User: The target is an XRE family transcriptional regulator from Enterobacterales.

Target sequence: MEVFDFKKFWNGLTIKQREAFSQRTGYSQLYLSHQLRYAKRKPSLSKLNKLYDICIEFGADTTREQLINFFIR

Starting nanobody, numbered sequentially along the chain: EVQLQASGGGFVQPGGSLRLSCAASGYTRRRYSVGWFRQAPGKEREFVSAIGVSSSELTYYADSVKGRFTISRDNSKNTVYLQMNSLRAEDTATYYCAPARIGGGGDFRVDLQYWGQGTQVTVSS

Predicted starting complex, target first:
Amino acid sequence: MEVFDFKKFWNGLTIKQREAFSQRTGYSQLYLSHQLRYAKRKPSLSKLNKLYDICIEFGADTTREQLINFFIR
Amino acid sequence: EVQLQASGGGFVQPGGSLRLSCAASGYTRRRYSVGWFRQAPGKEREFVSAIGVSSSELTYYADSVKGRFTISRDNSKNTVYLQMNSLRAEDTATYYCAPARIGGGGDFRVDLQYWGQGTQVTVSS
């Protein structure tokens, strides 16, 4: 089972990319950095779908399932 | 990779409307946003609008076109449209469509150099 490393992806974003990512997802940078990057919170299904779309828009190489797996482990 | 071709340009009076089309030729893998960009003579190419990859189909607009332009996608025809209303002289440019993503500067960028031929839009009285 393949898991997308959202932590590594987030850590690789520039300051400008993190600002845009936060705006597009609706999550604060603090929430992304402190909660989601470490999988401490599991987004709802609708928020996961949006998160996936935004990840793809920022160049992530992932499937929807691989992203979900990051959060359900 | 995907090959995108812009079409539908023309001459129009201020306040008029045009609809541009961006169609893929050959096989298309939908892992990119599709973006519209324009270039007027003597100016840098600039971002106009983009439509996101999936079921959410998030849309993006430059401030200069927001409220006047509408981007949409017809997945059955593998075509993205840009409906341009309330056209102004400053909208005169060659319009291009290309695969795009959010670059390091936080703005949409062309993913690689797939700029195909553009379509000319001229707004003049």

Expert: All structures and binding outcomes here are computed predictions, not measurements.

User: What does G105D do in the binder's CDR3, where the glycine only grazes target K16?

Expert: The mutant ranks higher and becomes the baseline. D105 still just brushes K16, while binder R30 gains a hydrogen bond to the backbone of target G59 and binder L58 packs against target K50. An acid near a lysine may be favorable, though no salt bridge appears.

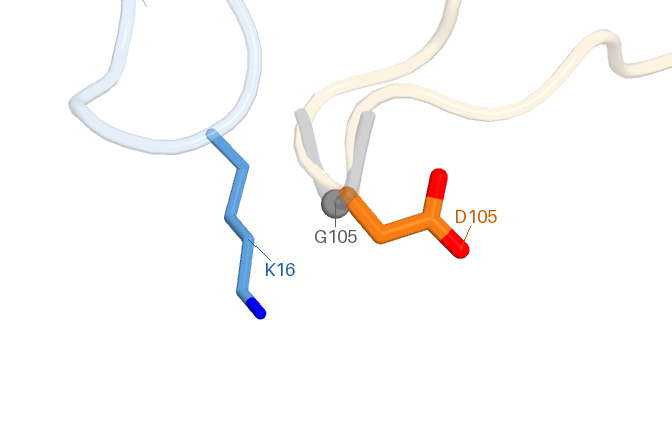
G105D beside target K16, with the old side chain gray, the new one orange and target residues blue. Here and below, any dashes link polar atoms that lie close in one sampled model; some don't hold up in repeat predictions, and the text doesn't count them.

User: Binder I102, in CDR3, hydrogen-bonds through its backbone to target Q17 and E57 and packs against E57 and F58. What about I102L?

Expert: It ranks far lower, with no reliable bound structure, so the baseline stands. Leucine is the same size but branches farther from the backbone. Isoleucine's β-branching may help hold the extended shape those hydrogen bonds need.

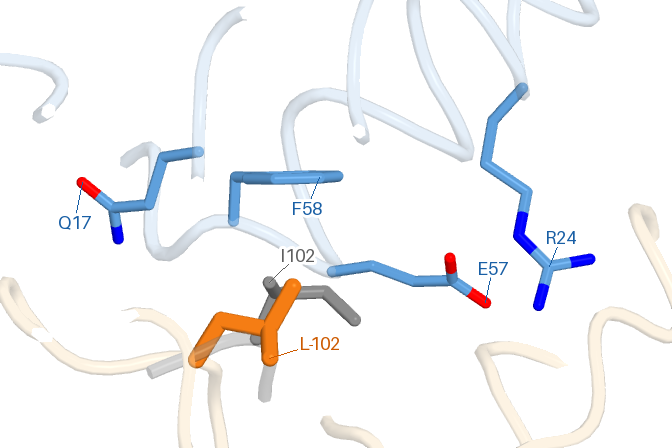
I102L with target Q17, R24, E57 and F58.

User: How do S55Y, S56V and L58D fare together in CDR2? S55 has no lasting contact, S56 hydrogen-bonds to target D53, and L58 rests on target K50 and I54.

Expert: This mutant ranks far lower and is dropped. The prediction finds no convincing pose. Losing a hydroxyl and putting an acid near target D53 could both hurt, but the replacements cannot be judged separately.

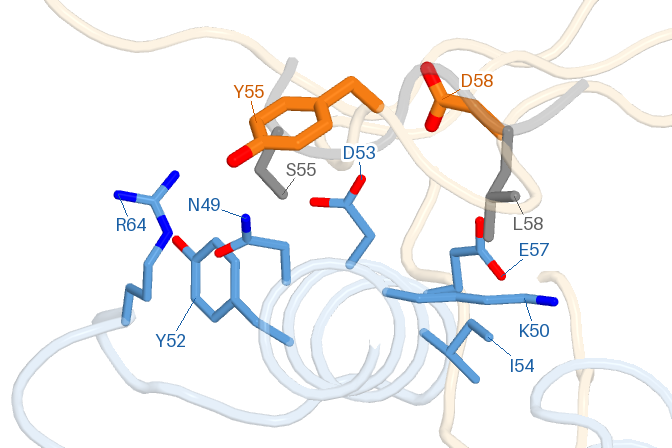
S55Y and L58D overlaid on the baseline pose, near target K50, D53 and I54.

User: And G106L? That CDR3 glycine lightly touches target K16, Q17, A20 and R24.

Expert: The ranking is about the same, and G106 stays. The leucine packs on K16, Q17 and A20, binder R101 meets target G59, and salt bridges link binder D105 to target K16 and binder R30 to target D61. However, R30 and binder S56 lose their hydrogen bonds, and binder L58 leaves target K50. Gains and losses seem to cancel.

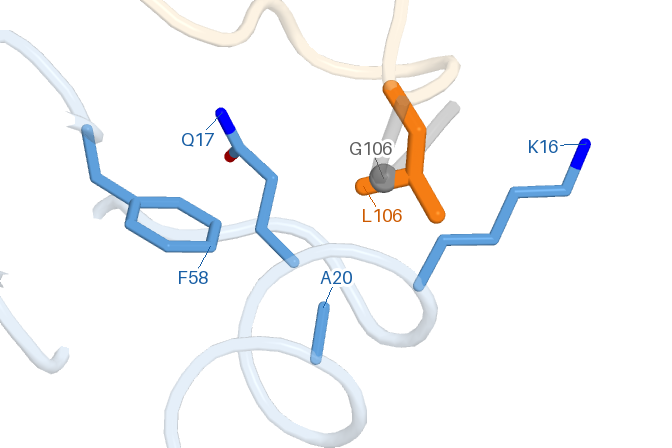
G106L with target K16, Q17 and A20.

User: What if E57S in CDR2 joins G106A and F108Y in CDR3? Binder E57 has no stable contact, G106 skims the target helix around A20, and F108 packs on target E57.

Expert: The combination ranks far lower and yields no dependable pose, so it is discarded. The old contacts do not explain why. Since position 106 accepts leucine, alanine's bulk is an unlikely cause.

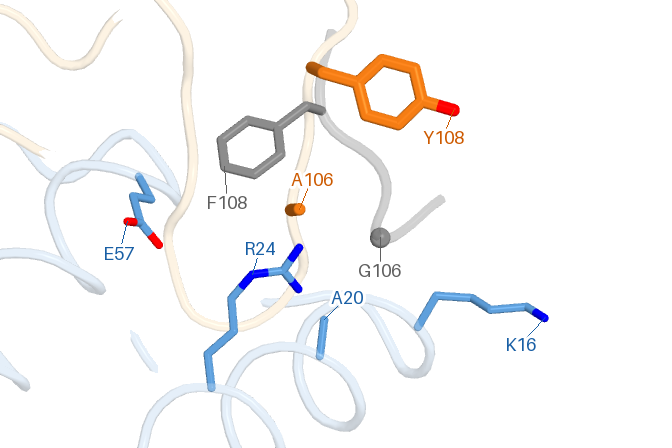
G106A and F108Y overlaid on the baseline pose, near target K16, A20, R24 and E57.

User: What happens with S55G alone, at a CDR2 serine that makes no lasting contact?

Expert: It ranks level with the baseline, which is kept. The glycine makes no steady contact either, so this side chain seems to matter little here. Binder R30 loses its bond to target G59 and binder L58 its packing on target K50, at no evident cost.

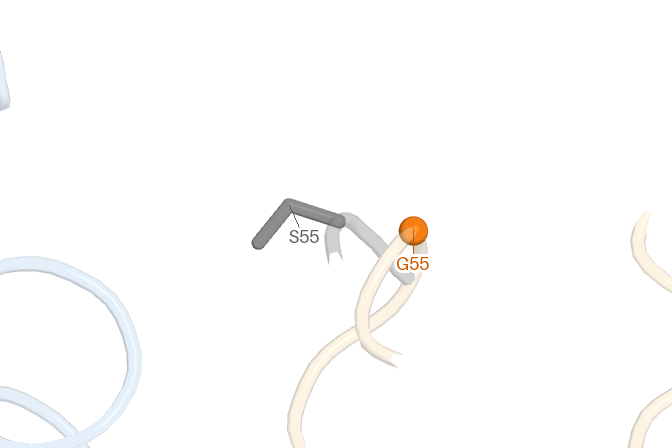
S55G, with the old binder laid onto the new pose and no target residue close enough to draw.

User: Binder R31, in CDR1, hydrogen-bonds to and packs on target Y52, and sits near the like charge of target R64. How does R31Y do?

Expert: It ranks lower, so arginine stays. The tyrosine packs on target I56, but the Y52 contacts go, as does binder R30's bond to target G59. Arginine's reach and hydrogen bonding probably outweigh any repulsion from R64.

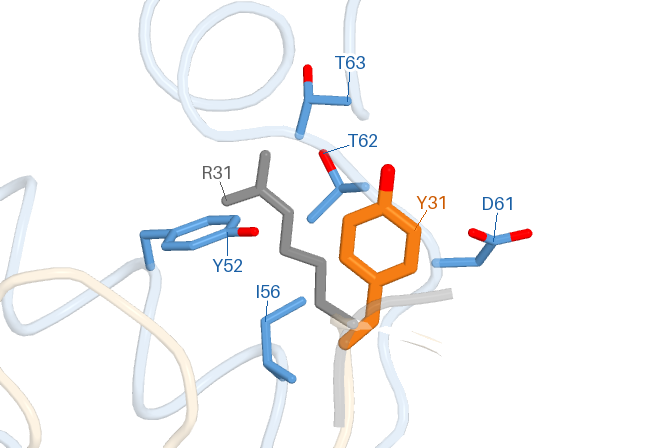
R31Y with target Y52, I56 and D61.

User: Consider Y32R, G103S and G106N. Y32 in CDR1 grazes target I56, the G103 backbone bonds to target Q17, and G106 lies loosely by target A20.

Expert: Together they rank far lower, without a trustworthy pose, and none is kept. Replacing two glycines could restrict CDR3 while the arginine disturbs CDR1, but no single cause can be picked out.

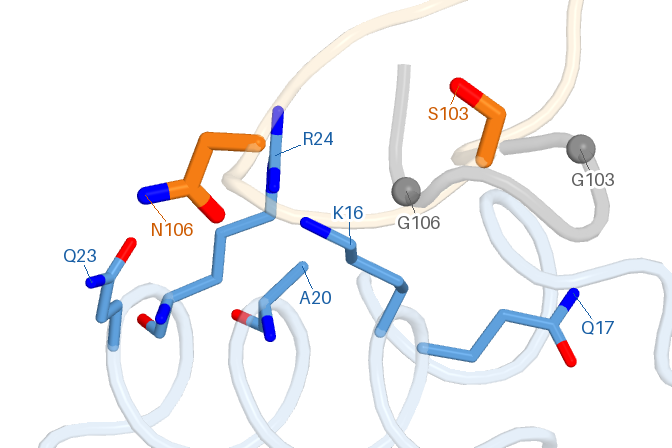
G103S and G106N overlaid on the baseline pose, near target K16, Q17, A20 and R24.

User: What about Y32T, L58E and F108L? Y32 brushes target I56, L58 packs on target K50 and I54, and F108 lies against target E57.

Expert: The baseline holds, as this mutant ranks far lower and has no well-defined pose. It is the second such result with an acid at binder position 58, which suggests repulsion from target D53 and E57. Removing two aromatic rings could matter just as much.

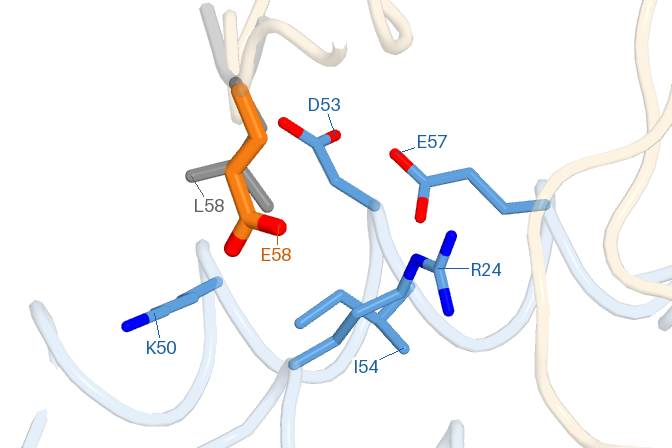
L58E overlaid on the baseline pose, near target K50, D53, I54 and E57.

User: How about S33T, I102V and F108W? S33 in CDR1 grazes target E57, I102 makes its backbone bonds and packs on target E57 and F58, and F108 also rests on that E57.

Expert: This mutant ranks higher, and all three replacements enter the baseline. V102 keeps both backbone bonds and the F58 packing, W108 covers target R24 as well as E57, and T33 brushes target I56 and E57. Binder R30 also packs on target D61. Valine preserves β-branching and the larger ring plausibly suits arginine's flat face, though the credit cannot be divided.

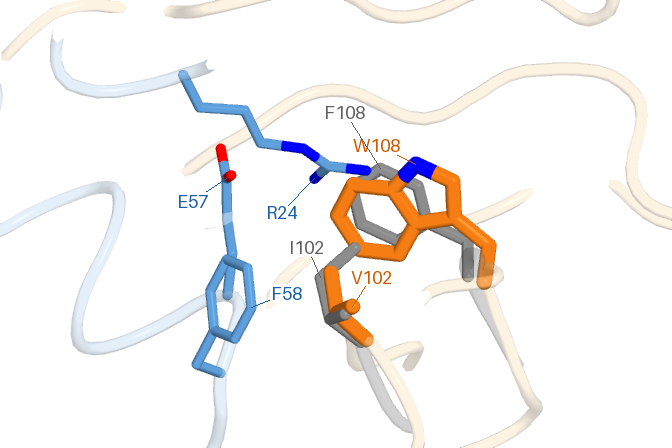
I102V and F108W with target R24, E57 and F58.

User: What does Y32K do, given the tyrosine's light touch on target I56?

Expert: The ranking hardly moves, and Y32 is retained. Lysine grazes I56 in the same way, so the ring seems dispensable. Binder T33 now packs on target E57 and the backbone of binder S54 bonds to target D53, while binder R31 slips off target I56.

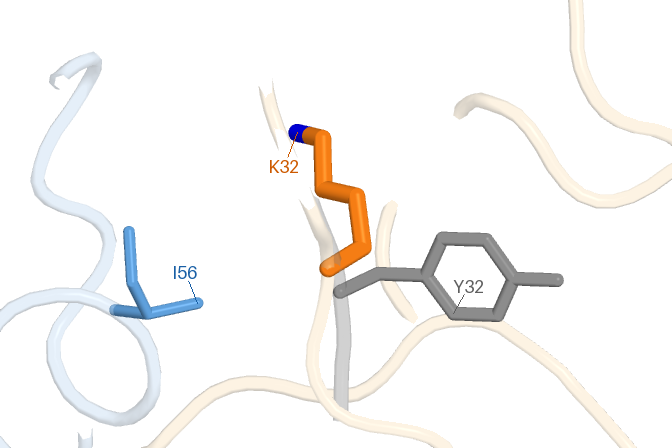
Y32K beside target I56.

User: And S56K, G104P and D107E together? S56 hydrogen-bonds to target D53, the G104 backbone bonds to target T14, and D107 in CDR3 has no lasting contact.

Expert: They rank higher and form the new baseline. P104 keeps the T14 bond, while neither K56 nor E107 holds a steady contact. The backbones of binder S54 and S55 now bond to target D53, and binder T33 packs on target E57. Proline may stiffen CDR3 and lysine may complement the acidic surface, but neither effect is isolated.

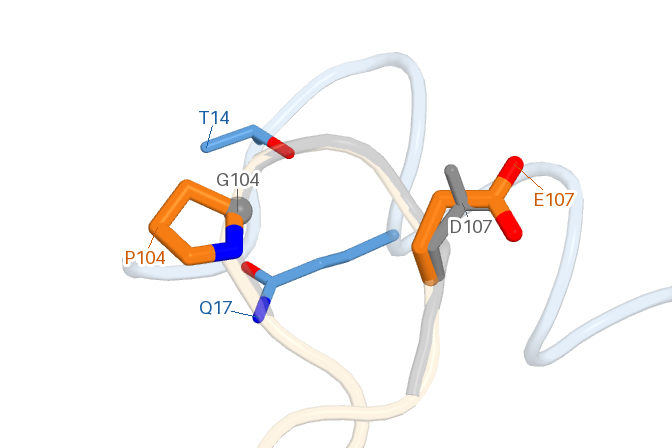
G104P and D107E with target T14 and Q17.

User: What comes of R30S, V53P and S55G? R30 in CDR1 bonds to target G59 and packs on D61. In CDR2, V53 packs on target Y52, D53 and I56, and the S55 backbone bonds to target D53.

Expert: The mutant ranks far lower and is set aside. S30 and G55 make no stable contacts, P53 keeps D53 and I56 but loses Y52, and binder R31 leaves target I56. Weakening both loops at once is the likely cause. S55G was neutral before, but S55 had no bond to lose then.

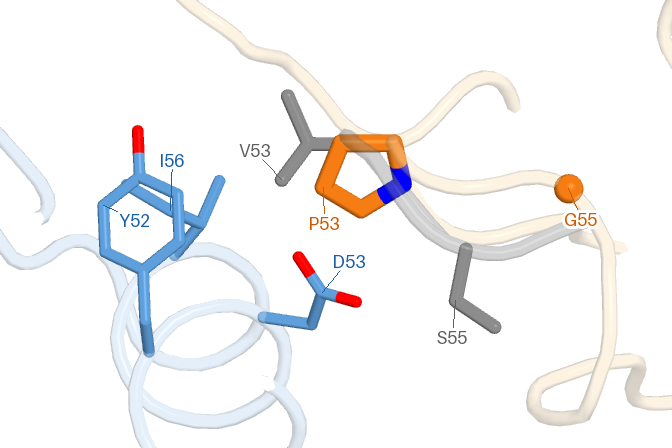
V53P and S55G with target Y52, D53 and I56.

User: What about T33S, V53R and G106Y? T33 packs on target E57, V53 sits against target Y52, D53 and I56, and G106 skims target K16, A20 and R24.

Expert: These rank far lower, with no credible pose, leaving the baseline unchanged. Arginine may be too long for the snug site valine fills, even with an acid nearby. The added tyrosine or the lost methyl group could also contribute.

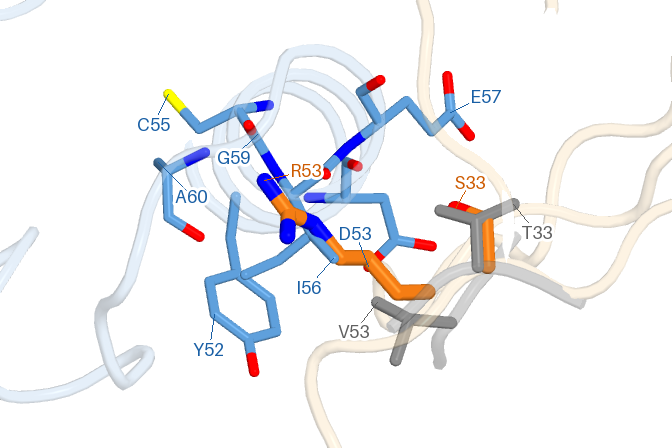
V53R and T33S overlaid on the baseline pose, near target Y52, D53, I56 and E57.

User: How do L58V, R101I and G106L fare? L58 now packs on target D53, R101 in CDR3 grazes target E57, F58 and G59, and G106 is only loosely in touch around target A20.

Expert: The set ranks lower and is not carried forward. I101 packs on target G59, and L106 again covers target K16, Q17 and A20, with binder D105 bridging to K16. But V58 loses its contact, binder R30 trades its G59 bond for packing on target T62, and binder R31 and T33 lose packing. The CDR3 gains apparently fail to offset losses in the other loops.

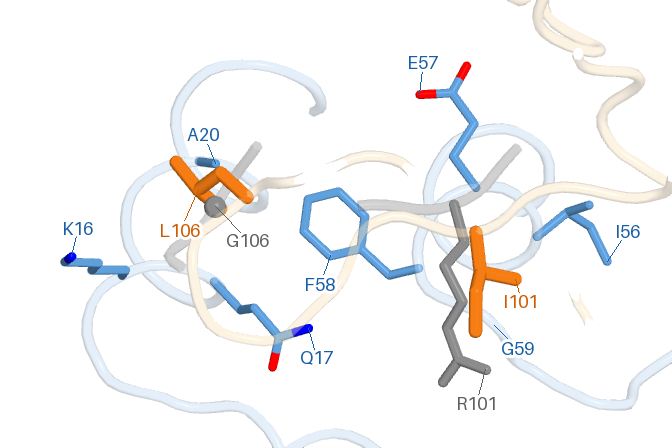
G106L and R101I with target K16, Q17, A20 and G59.

User: Take R30Y, R31Q and V102W. The arginines bond to target G59 and Y52 and pack on D61 and I56, while V102 makes its backbone bonds and packs on target F58.

Expert: This ranks far lower, no pose is predicted with confidence, and the baseline stays. Both CDR1 arginines are gone, and a bulky ring replaces a compact residue. Earlier results at positions 31 and 102 make either a plausible cause.

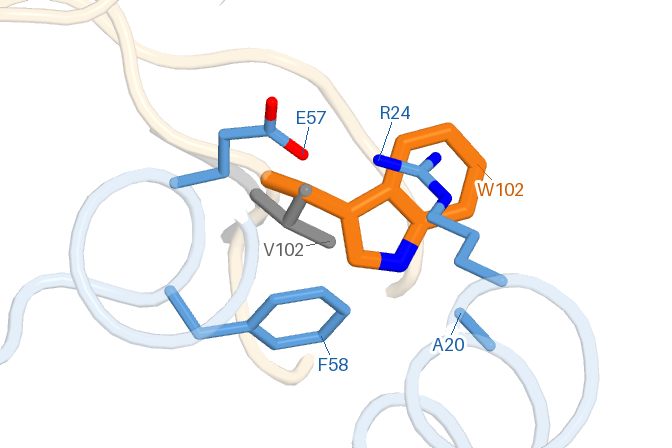
V102W overlaid on the baseline pose, near target A20, R24, E57 and F58.

User: What about V102Y alone, at that same site by target Q17, E57 and F58?

Expert: It ranks lower, so valine remains. Y102 keeps both backbone bonds and packs on target A20, R24 and F58, and binder R101 meets target G59. Yet binder W108 loses target R24 and binder V53 loses target Y52. The ring seems to compete with W108, so its extra contacts come at a neighbor's expense.

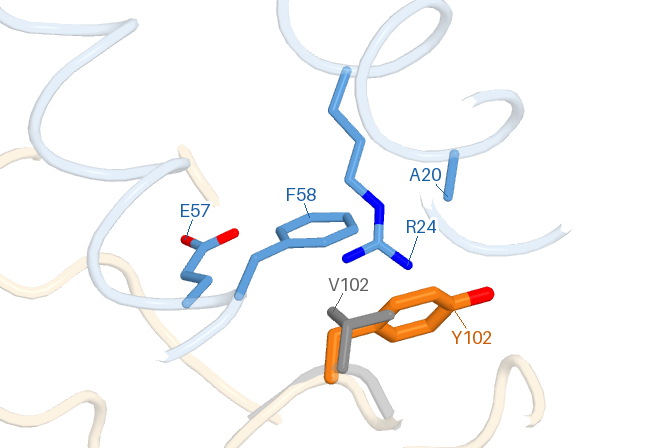
V102Y with target A20, R24, E57 and F58.

User: And G52D? This CDR2 glycine just brushes target D53 and E57.

Expert: The mutant ranks far lower, lacks a reliable pose and is dropped. It puts a carboxylate beside two target acids, where there may be little room for any side chain. Repulsion and crowding are both plausible.

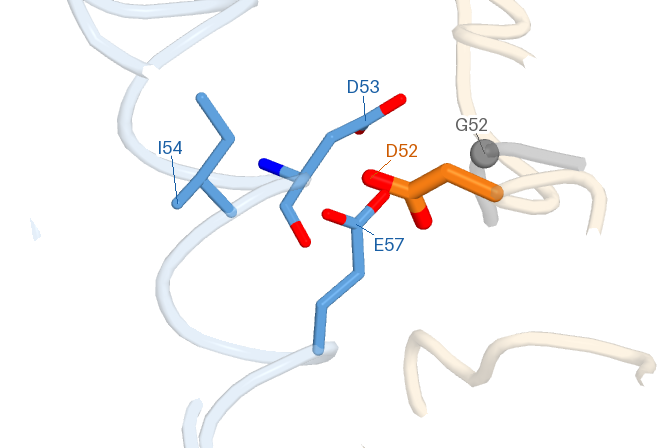
G52D overlaid on the baseline pose, near target D53, I54 and E57.

User: What does G103H do, where the glycine's backbone bonds to target Q17?

Expert: It ranks about even with the baseline, and glycine is kept. H103 makes the same bond, which probably explains the tolerance, since a backbone contact needs no particular side chain.

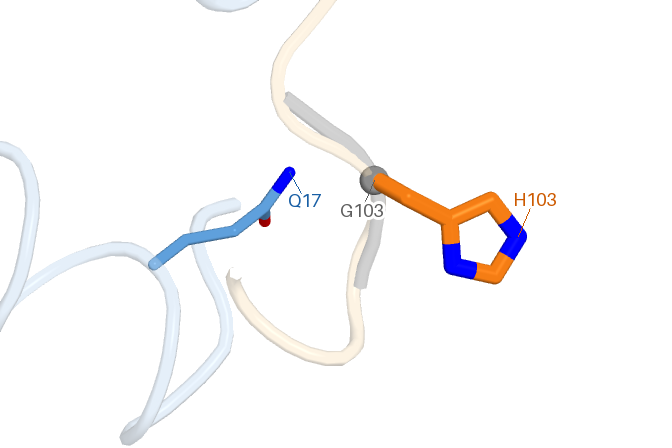
G103H beside target Q17.

User: Which design is best overall?

Expert: The standing baseline, which carries S33T, S56K, I102V, G104P, G105D, D107E and F108W. It ranks far higher than the start, with a confidently predicted interface.

Its sequence: EVQLQASGGGFVQPGGSLRLSCAASGYTRRRYTVGWFRQAPGKEREFVSAIGVSSKELTYYADSVKGRFTISRDNSKNTVYLQMNSLRAEDTATYYCAPARVGPDGEWRVDLQYWGQGTQVTVSS

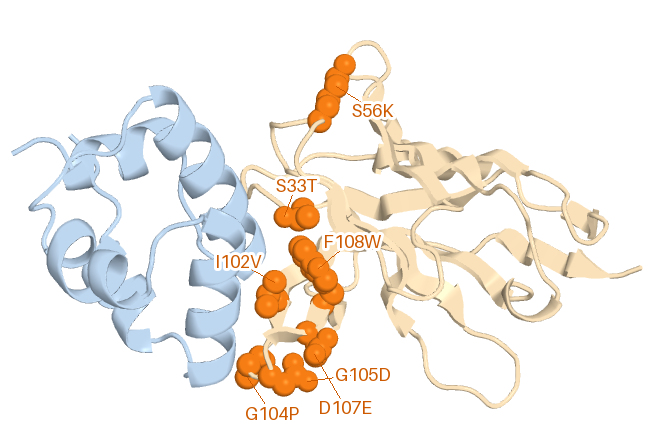
The whole final complex, with the target pale blue, the binder pale orange and side chains that differ from the start as orange spheres.

User: What does this target want from a binder?

Expert: The predictions favor a CDR3 whose backbone, at positions 102 to 104, hydrogen-bonds to target T14, Q17 and E57. Position 102 does best with a compact, β-branched side chain against target F58, while 103 tolerates histidine and 104 proline. Aspartate is favored over glycine at 105, near target K16. Binder W108 and framework Y60 lay aromatic rings over target R24 and E57, with Y60 also bonding to that E57 and binder T33 packing against it.

In CDR1, they favor long hydrogen-bond donors, with R31 reaching target Y52 and, less certainly, R30 reaching target G59 and D61. In CDR2, the favored design has the small, hydrophobic V53 against target Y52, D53 and I56, L58 resting on target D53, and S54 and S55 bonding to that acid. S54 also bonds to target R64.

The predictions argue against leucine or large rings at binder position 102, tyrosine at 31 and aspartate at 52. Acids at 58 and proline or arginine at 53 are suspect, though they appear only in combinations. Added packing, as with leucine at 106, brings no predicted gain when other contacts are lost along the way.